# Mutating a nanobody against an Acetobacteraceae toxin

The target was a toxin from Acetobacteraceae, or possibly one domain of it. The site was a largely helical surface mixing charged and hydrophobic side chains.

Target sequence: MKQLVFSPAAKNDLLNIWDYGADNFGEDAADRYHDEIMDIMERVAAGVYQGRDASHIRAGYLKYNLRREVAFYRESDDRIEVIRILGGAMDHARHL

Starting nanobody (VHH): EVQLVESGGGLVQAGGSLRLSCVASGIDVVLDRLAWYRQPPGNERDWVATIYVYRLTYADSVKGRFTVSRDNAKNTLYLQMNSLEPEDTATYYCWDGNKKIWGQGTLVTVSS

In silico complex, binder last:
Amino acid sequence: MKQLVFSPAAKNDLLNIWDYGADNFGEDAADRYHDEIMDIMERVAAGVYQGRDASHIRAGYLKYNLRREVAFYRESDDRIEVIRILGGAMDHARHL
Amino acid sequence: EVQLVESGGGLVQAGGSLRLSCVASGIDVVLDRLAWYRQPPGNERDWVATIYVYRLTYADSVKGRFTVSRDNAKNTLYLQMNSLEPEDTATYYCWDGNKKIWGQGTLVTVSS
Repeated sequence: MKQLVFSPAAKNDLLNIWDYGADNFGEDAADRYHDEIMDIMERVAAGVYQGRDASHIRAGYLKYNLRREVAFYRESDDRIEVIRILGGAMDHARHL
Repeated sequence: EVQLVESGGGLVQAGGSLRLSCVASGIDVVLDRLAWYRQPPGNERDWVATIYVYRLTYADSVKGRFTVSRDNAKNTLYLQMNSLEPEDTATYYCWDGNKKIWGQGTLVTVSS
């Protein structure tokens, strides 16, 4: 089982996602979506879920599609490091 | 390694106060859904409070008496317990709802 780590930028992405959900759908919905994202990333770190290759966007990156975002991460022997969590319609290469 | 370690339990008289600590390793105390539970002697674990991101929720039985906080620099979750009553006697546990792990627990005994 690999340790799940979030970069400072990915942490800010998650907080912004929470803020958006709270403003548009209420705090209960924001909490539920945040928890869903965290549970998904824990399953990726446990090897239960597997992301897809994103090397065409940034060498060595993997990605996992969330409900409205894409999580970009790197994998080592002992860690899953989430680098960014970006909106699905964004130009991802530009924001990585 | 990933773990939660509680401390700060002890014996206190009714009406007193106690602060529990939960030191986290391999867990981000801001991002993960963290909670305090308690297990009275001979009973099941009862939910006490939850914190994640910006929100705190409390069981009705502890509202106004217990306060959860965290220190991000120390990666530590706290439970401040005021106006303690004998029915607050329990082993108190820290829980990570995303990683599904428990701490070892710390015993709080409130005497009348």

Nothing was tested at the bench, so all structures and effects on binding are model predictions. Residues are numbered sequentially along each chain, not by an antibody scheme. Mutations are always in the binder, and each mutant was built on and compared with the current lead, initially the starting nanobody.

## D28->W + Y54->G + R55->Y

This mutant was predicted to destabilize the complex severely and could not be placed reliably. It gave up CDR1 D28's salt bridge to target K11 and, in CDR2, Y54's contact with target W18 and R55's salt bridges to target E27, D28 and D31. Any of these losses could have mattered.

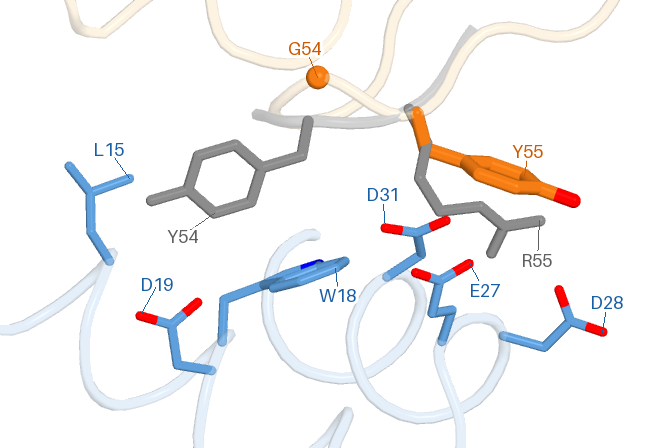
R55->Y and Y54->G laid onto the earlier pose near target W18, E27 and D31, with old side chains gray, new ones orange and target residues blue. In every panel, a dashed line is a polar contact in that particular model; the text follows the consensus of the predictions, so the two can differ.

## D28->E + L31->F

The pair was computed to be highly unfavorable, and its binding mode was uncertain. Binder L31 had nestled against target F6, K11, L14 and M38. Glutamate kept the charge at 28, so the bulkier ring was a possible but unproven cause.

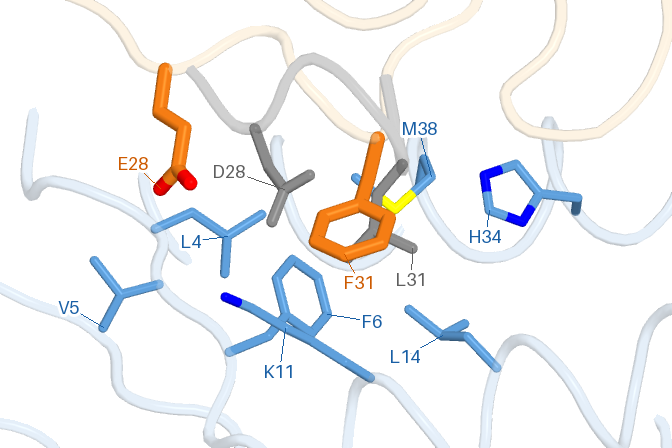
L31->F and D28->E near target F6, K11, L14 and M38.

## D28->E + Y54->R

Predicted to stabilize the complex, this mutant became the current lead. Binder E28 kept the salt bridge to target K11 and also lay against its side chain. Where Y54 had touched only target W18, R54 reached L15 as well and paired with D19. Arginine's long stem and charged tip plausibly suited this mixed patch.

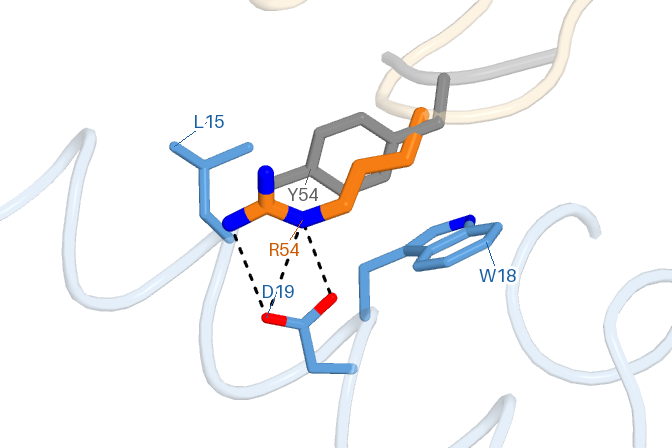
Y54->R beside target L15, W18 and D19.

## E28->M + Y52->K

These mutations were computed to be strongly unfavorable. Binder M28 touched target V5, F6 and K11 but could form no salt bridge. In CDR2, K52 paired with target D35 while losing tyrosine's contact with H34. The new contacts apparently did not repay the losses.

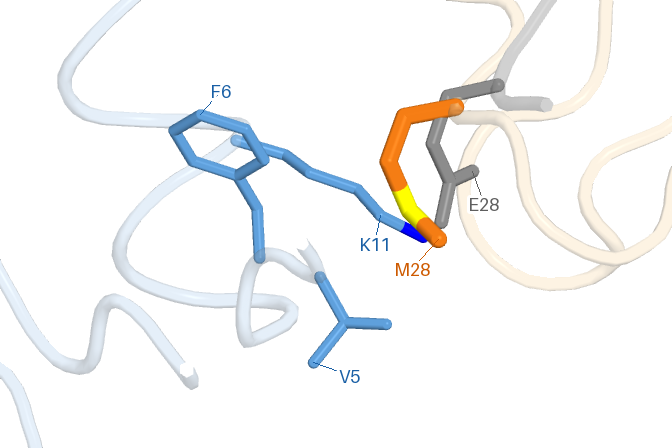
E28->M beside target V5, F6 and K11.

## L31->F + R54->I + K99->R

A large destabilization was predicted, with no dependable pose. Isoleucine at 54 could not keep the salt bridge to target D19, while CDR3 position 99, previously paired with target E42, stayed positive. The ring at 31 again came with other changes, so its role remained open.

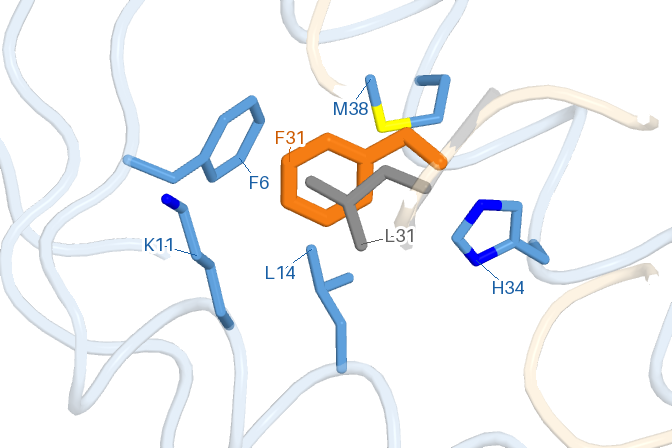
L31->F among target F6, K11, L14, H34 and M38.

## Y52->R + V53->L

This combination was computed to be unfavorable. Binder L53 added target L15 to valine's contacts with W18 and H34. However, R52 only grazed target D31, whereas tyrosine had covered D31, H34 and D35 and hydrogen-bonded to D35. That lost coverage seemed the likelier cost.

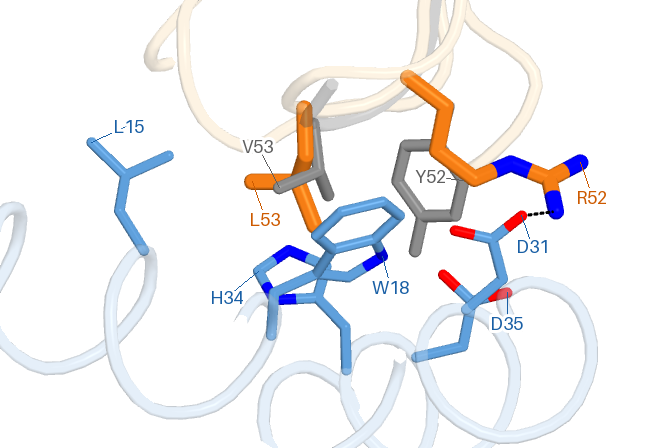
Y52->R and V53->L near target L15, W18, D31, H34 and D35.

## E28->D + Y52->L

Predicted stability was essentially unchanged, and the current lead stayed. Binder D28 still paired with target K11, and L52 still rested against target D31 and H34. The hydrogen bond to target D35 disappeared, suggesting that it was dispensable in this pose.

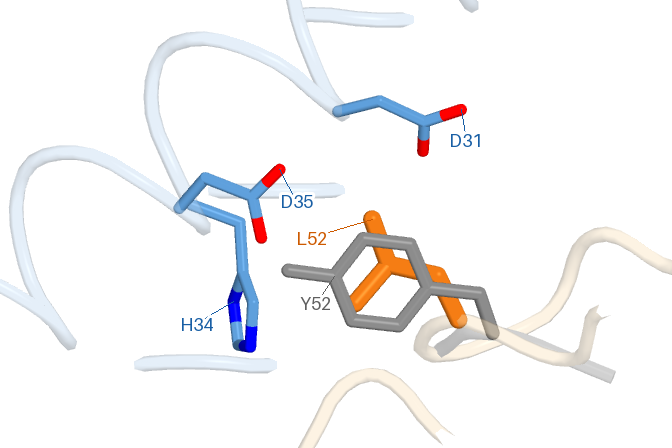
Y52->L beside target D31, H34 and D35.

## E28->D + R55->K + K99->N

Together these were predicted to destabilize the complex. Binder D28 retained its hold on target K11, but K55 paired only with target D28, losing the bridges to E27 and D31, and N99 lost the one to E42. Arginine's broad tip can engage several carboxylates more readily than lysine's, which may have contributed.

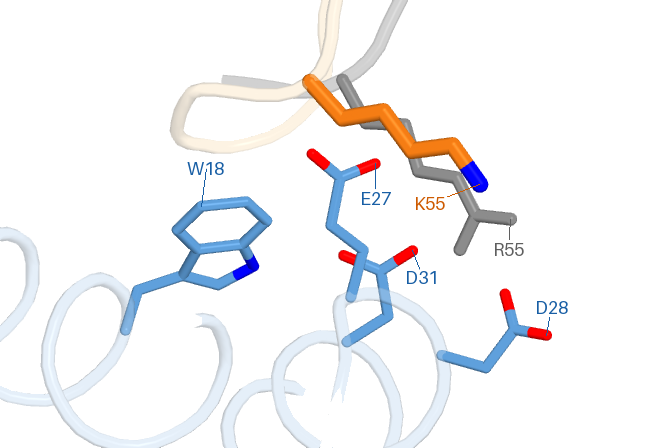
R55->K near target W18, E27, D28 and D31.

## V53->Y + R55->Y

The two tyrosines were computed to be very unfavorable, leaving the binder's position unresolved. One put a large ring where valine had met target W18 and H34, and the other removed the positive charge facing the target's acidic cluster. Crowding or lost charge pairing could explain the result.

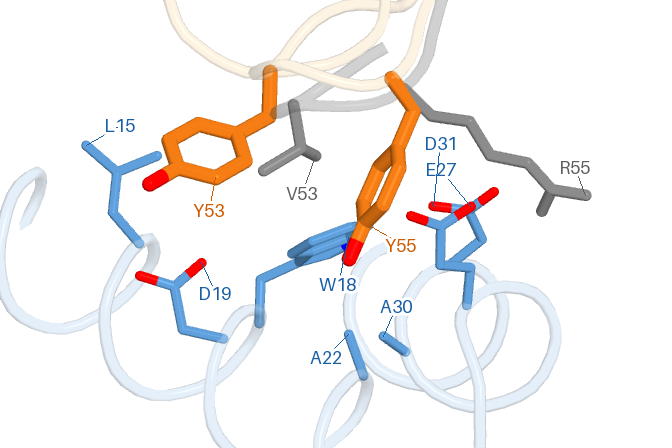
R55->Y and V53->Y laid onto the earlier pose near target W18, E27 and D31.

## L31->F + V53->M + G97->D

This mutant was computed to be favorable and became the current lead. The pose shifted: binder F31 left target F6 and M38 and gained L15, keeping K11, L14 and H34. Flexible M53 added target L15 to W18 and H34, while D97 in CDR3 made no lasting contact.

Binder Y52 now met target W18 and hydrogen-bonded to D31, R54 hydrogen-bonded to N12, and R55 paired with D23. Since L31->F had appeared in two poor mutants, its value probably depended on the accompanying residues.

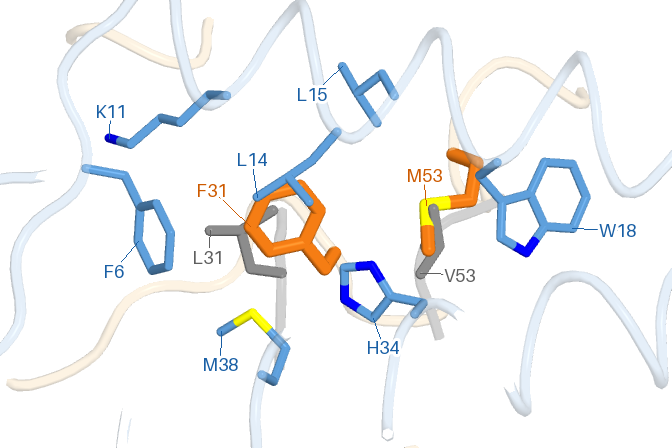
L31->F and V53->M near target K11, L14, L15, W18 and H34.

## F31->L + R55->K

The model predicted destabilization for this pair. The pose moved again, with binder L31 back against target F6 and M38, and K55 paired with target D28 and D31 instead of D23. The hydrogen bonds from binder Y52 and R54 to target D31 and N12 vanished, so the pair seemed to undo the preceding rearrangement.

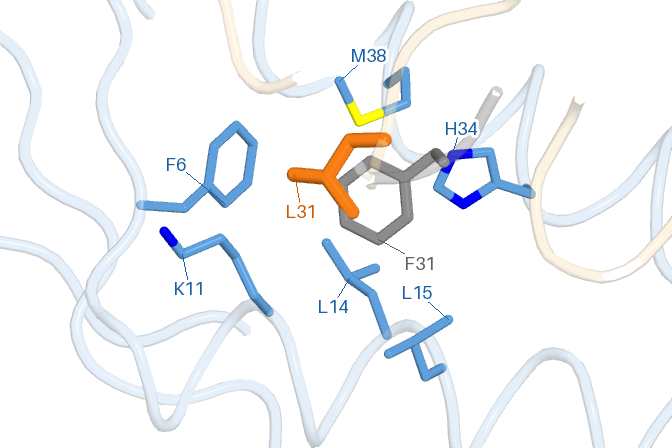
F31->L among target F6, K11, L14, L15, H34 and M38.

## V29->I + L34->M

These conservative CDR1 mutations were predicted to stabilize the complex and were carried forward as the current lead. Neither position touched the target consistently before or after, so the contacts did not explain the gain. An effect on the loop's shape was one possibility.

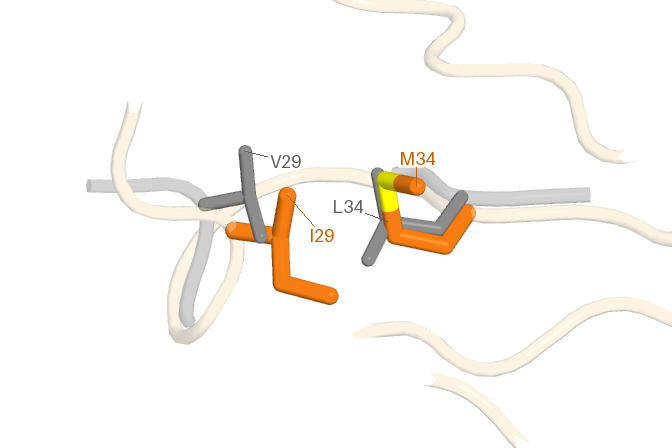
V29->I and L34->M, with no target residue close enough to draw.

## F31->Y + R54->K + R55->Y

The computed effect was markedly unfavorable, and no trustworthy pose emerged. In the current lead, binder R54 hydrogen-bonded to target N12 and N16, and R55 paired with D19 and D23. Both arginines were replaced and the ring at 31 gained a hydroxyl, so no single cause could be assigned.

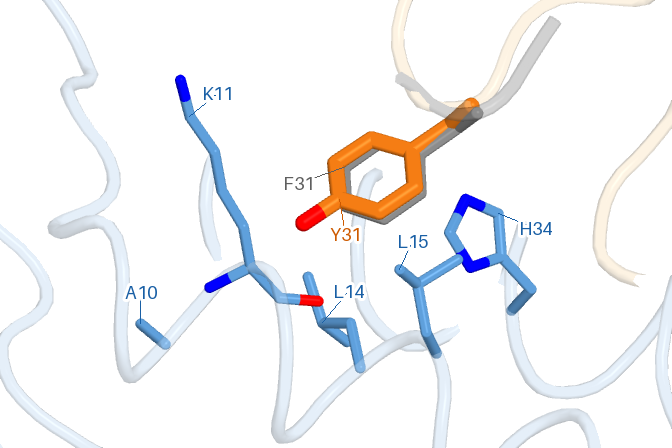
F31->Y near target K11, L14, L15 and H34.

## F31->Y + R55->L

This mutant was predicted to destabilize the complex greatly. Binder Y31 kept phenylalanine's contacts and added a hydrogen bond to the backbone of target K11. Binder L55 still leaned on target W18 but lost the salt bridges to D19 and D23, making the missing charge the stronger suspect.

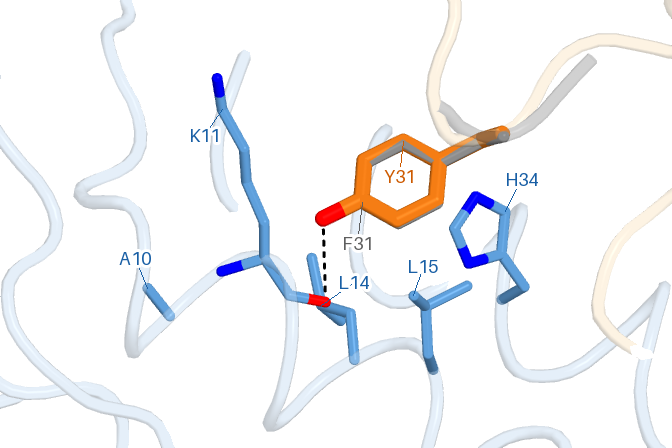
F31->Y beside target A10, K11, L14, L15 and H34.

## E28->D + D32->N + Y52->L

Here the calculation gave a strongly unfavorable result. Binder D28 kept its bridge to target K11, and N32 in CDR1 merely brushed M38. The pose shifted, with L52 losing target W18 and the hydrogen bond to D31, and R54 losing N12, L15 and N16. E28->D + Y52->L had been neutral earlier, so either the newer pose depended more on those residues or D32->N was costly.

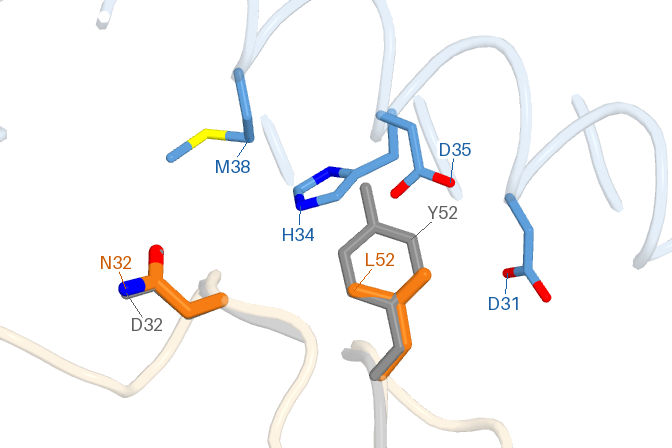
Y52->L and D32->N near target D31, H34, D35 and M38, with the old binder laid onto the new pose.

## F31->W + R54->Q

These two mutations were computed to be unfavorable. Binder W31 reached the same target residues as phenylalanine, gaining no new partner from its size. Q54 stayed against target L15 but traded the hydrogen bonds to N12 and N16 for one to D19, possibly a poor exchange.

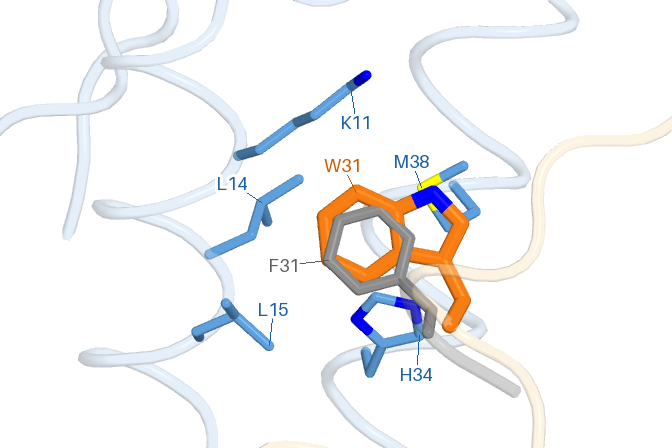
F31->W among target K11, L14, L15, H34 and M38.

## E28->K + F31->Q + R55->F

Severe destabilization was predicted, and the mutant had no well-defined placement. It put a positive charge at the position that had faced target K11, a polar amide where the ring had met L14 and L15, and an uncharged ring in place of the partner of D19 and D23. Each was a plausible mismatch.

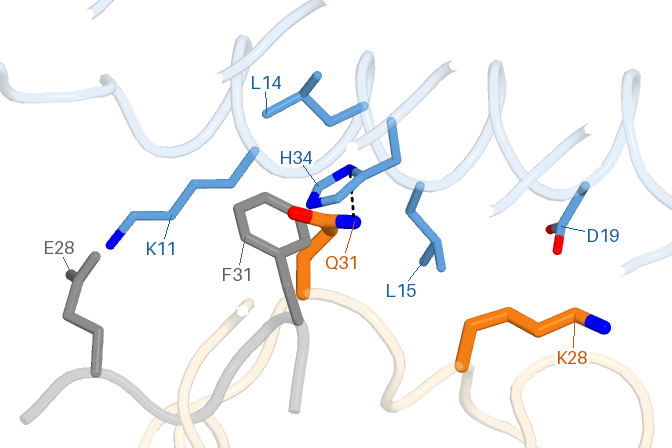
F31->Q and E28->K near target K11, L14, L15 and H34.

## What the predictions favor against this target

The best design carried D28->E + V29->I + L31->F + L34->M + V53->M + Y54->R + G97->D. It was computed to be far more favorable than the start, with a confidently modelled interface.

Final sequence: EVQLVESGGGLVQAGGSLRLSCVASGIEIVFDRMAWYRQPPGNERDWVATIYMRRLTYADSVKGRFTVSRDNAKNTLYLQMNSLEPEDTATYYCWDDNKKIWGQGTLVTVSS

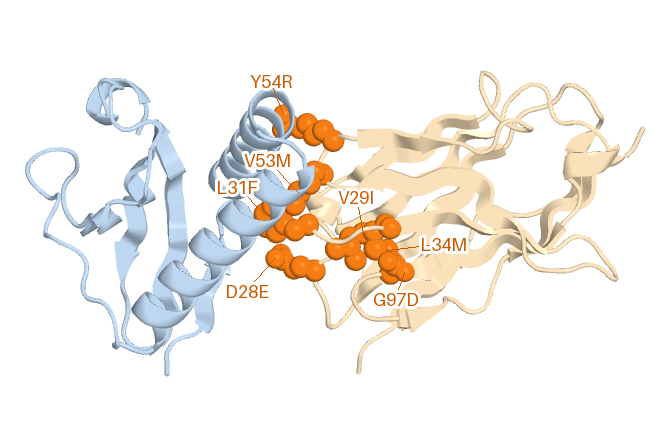
The final complex, with the target pale blue, the binder pale orange and side chains that differ from the start as orange spheres.

The predictions favored a hydrophobic center with polar contacts around it. Binder F31 covered target K11, L14, L15 and H34, M53 covered L15, W18 and H34, and Y52 lay against W18 while hydrogen-bonding to D31. At the edges, an acid at binder position 28 paired with target K11, R54 hydrogen-bonded to N12 and N16, and R55 paired with D19 and D23.

Because mutations always came in groups, these preferences remained inferences. The changes to avoid were removing the acid at 28, replacing R54 or R55, putting a positive charge at 52, and using a polar or larger side chain than phenylalanine at 31. The most repeated warning concerned R55: every mutant that replaced it, even with lysine, was predicted to destabilize the complex.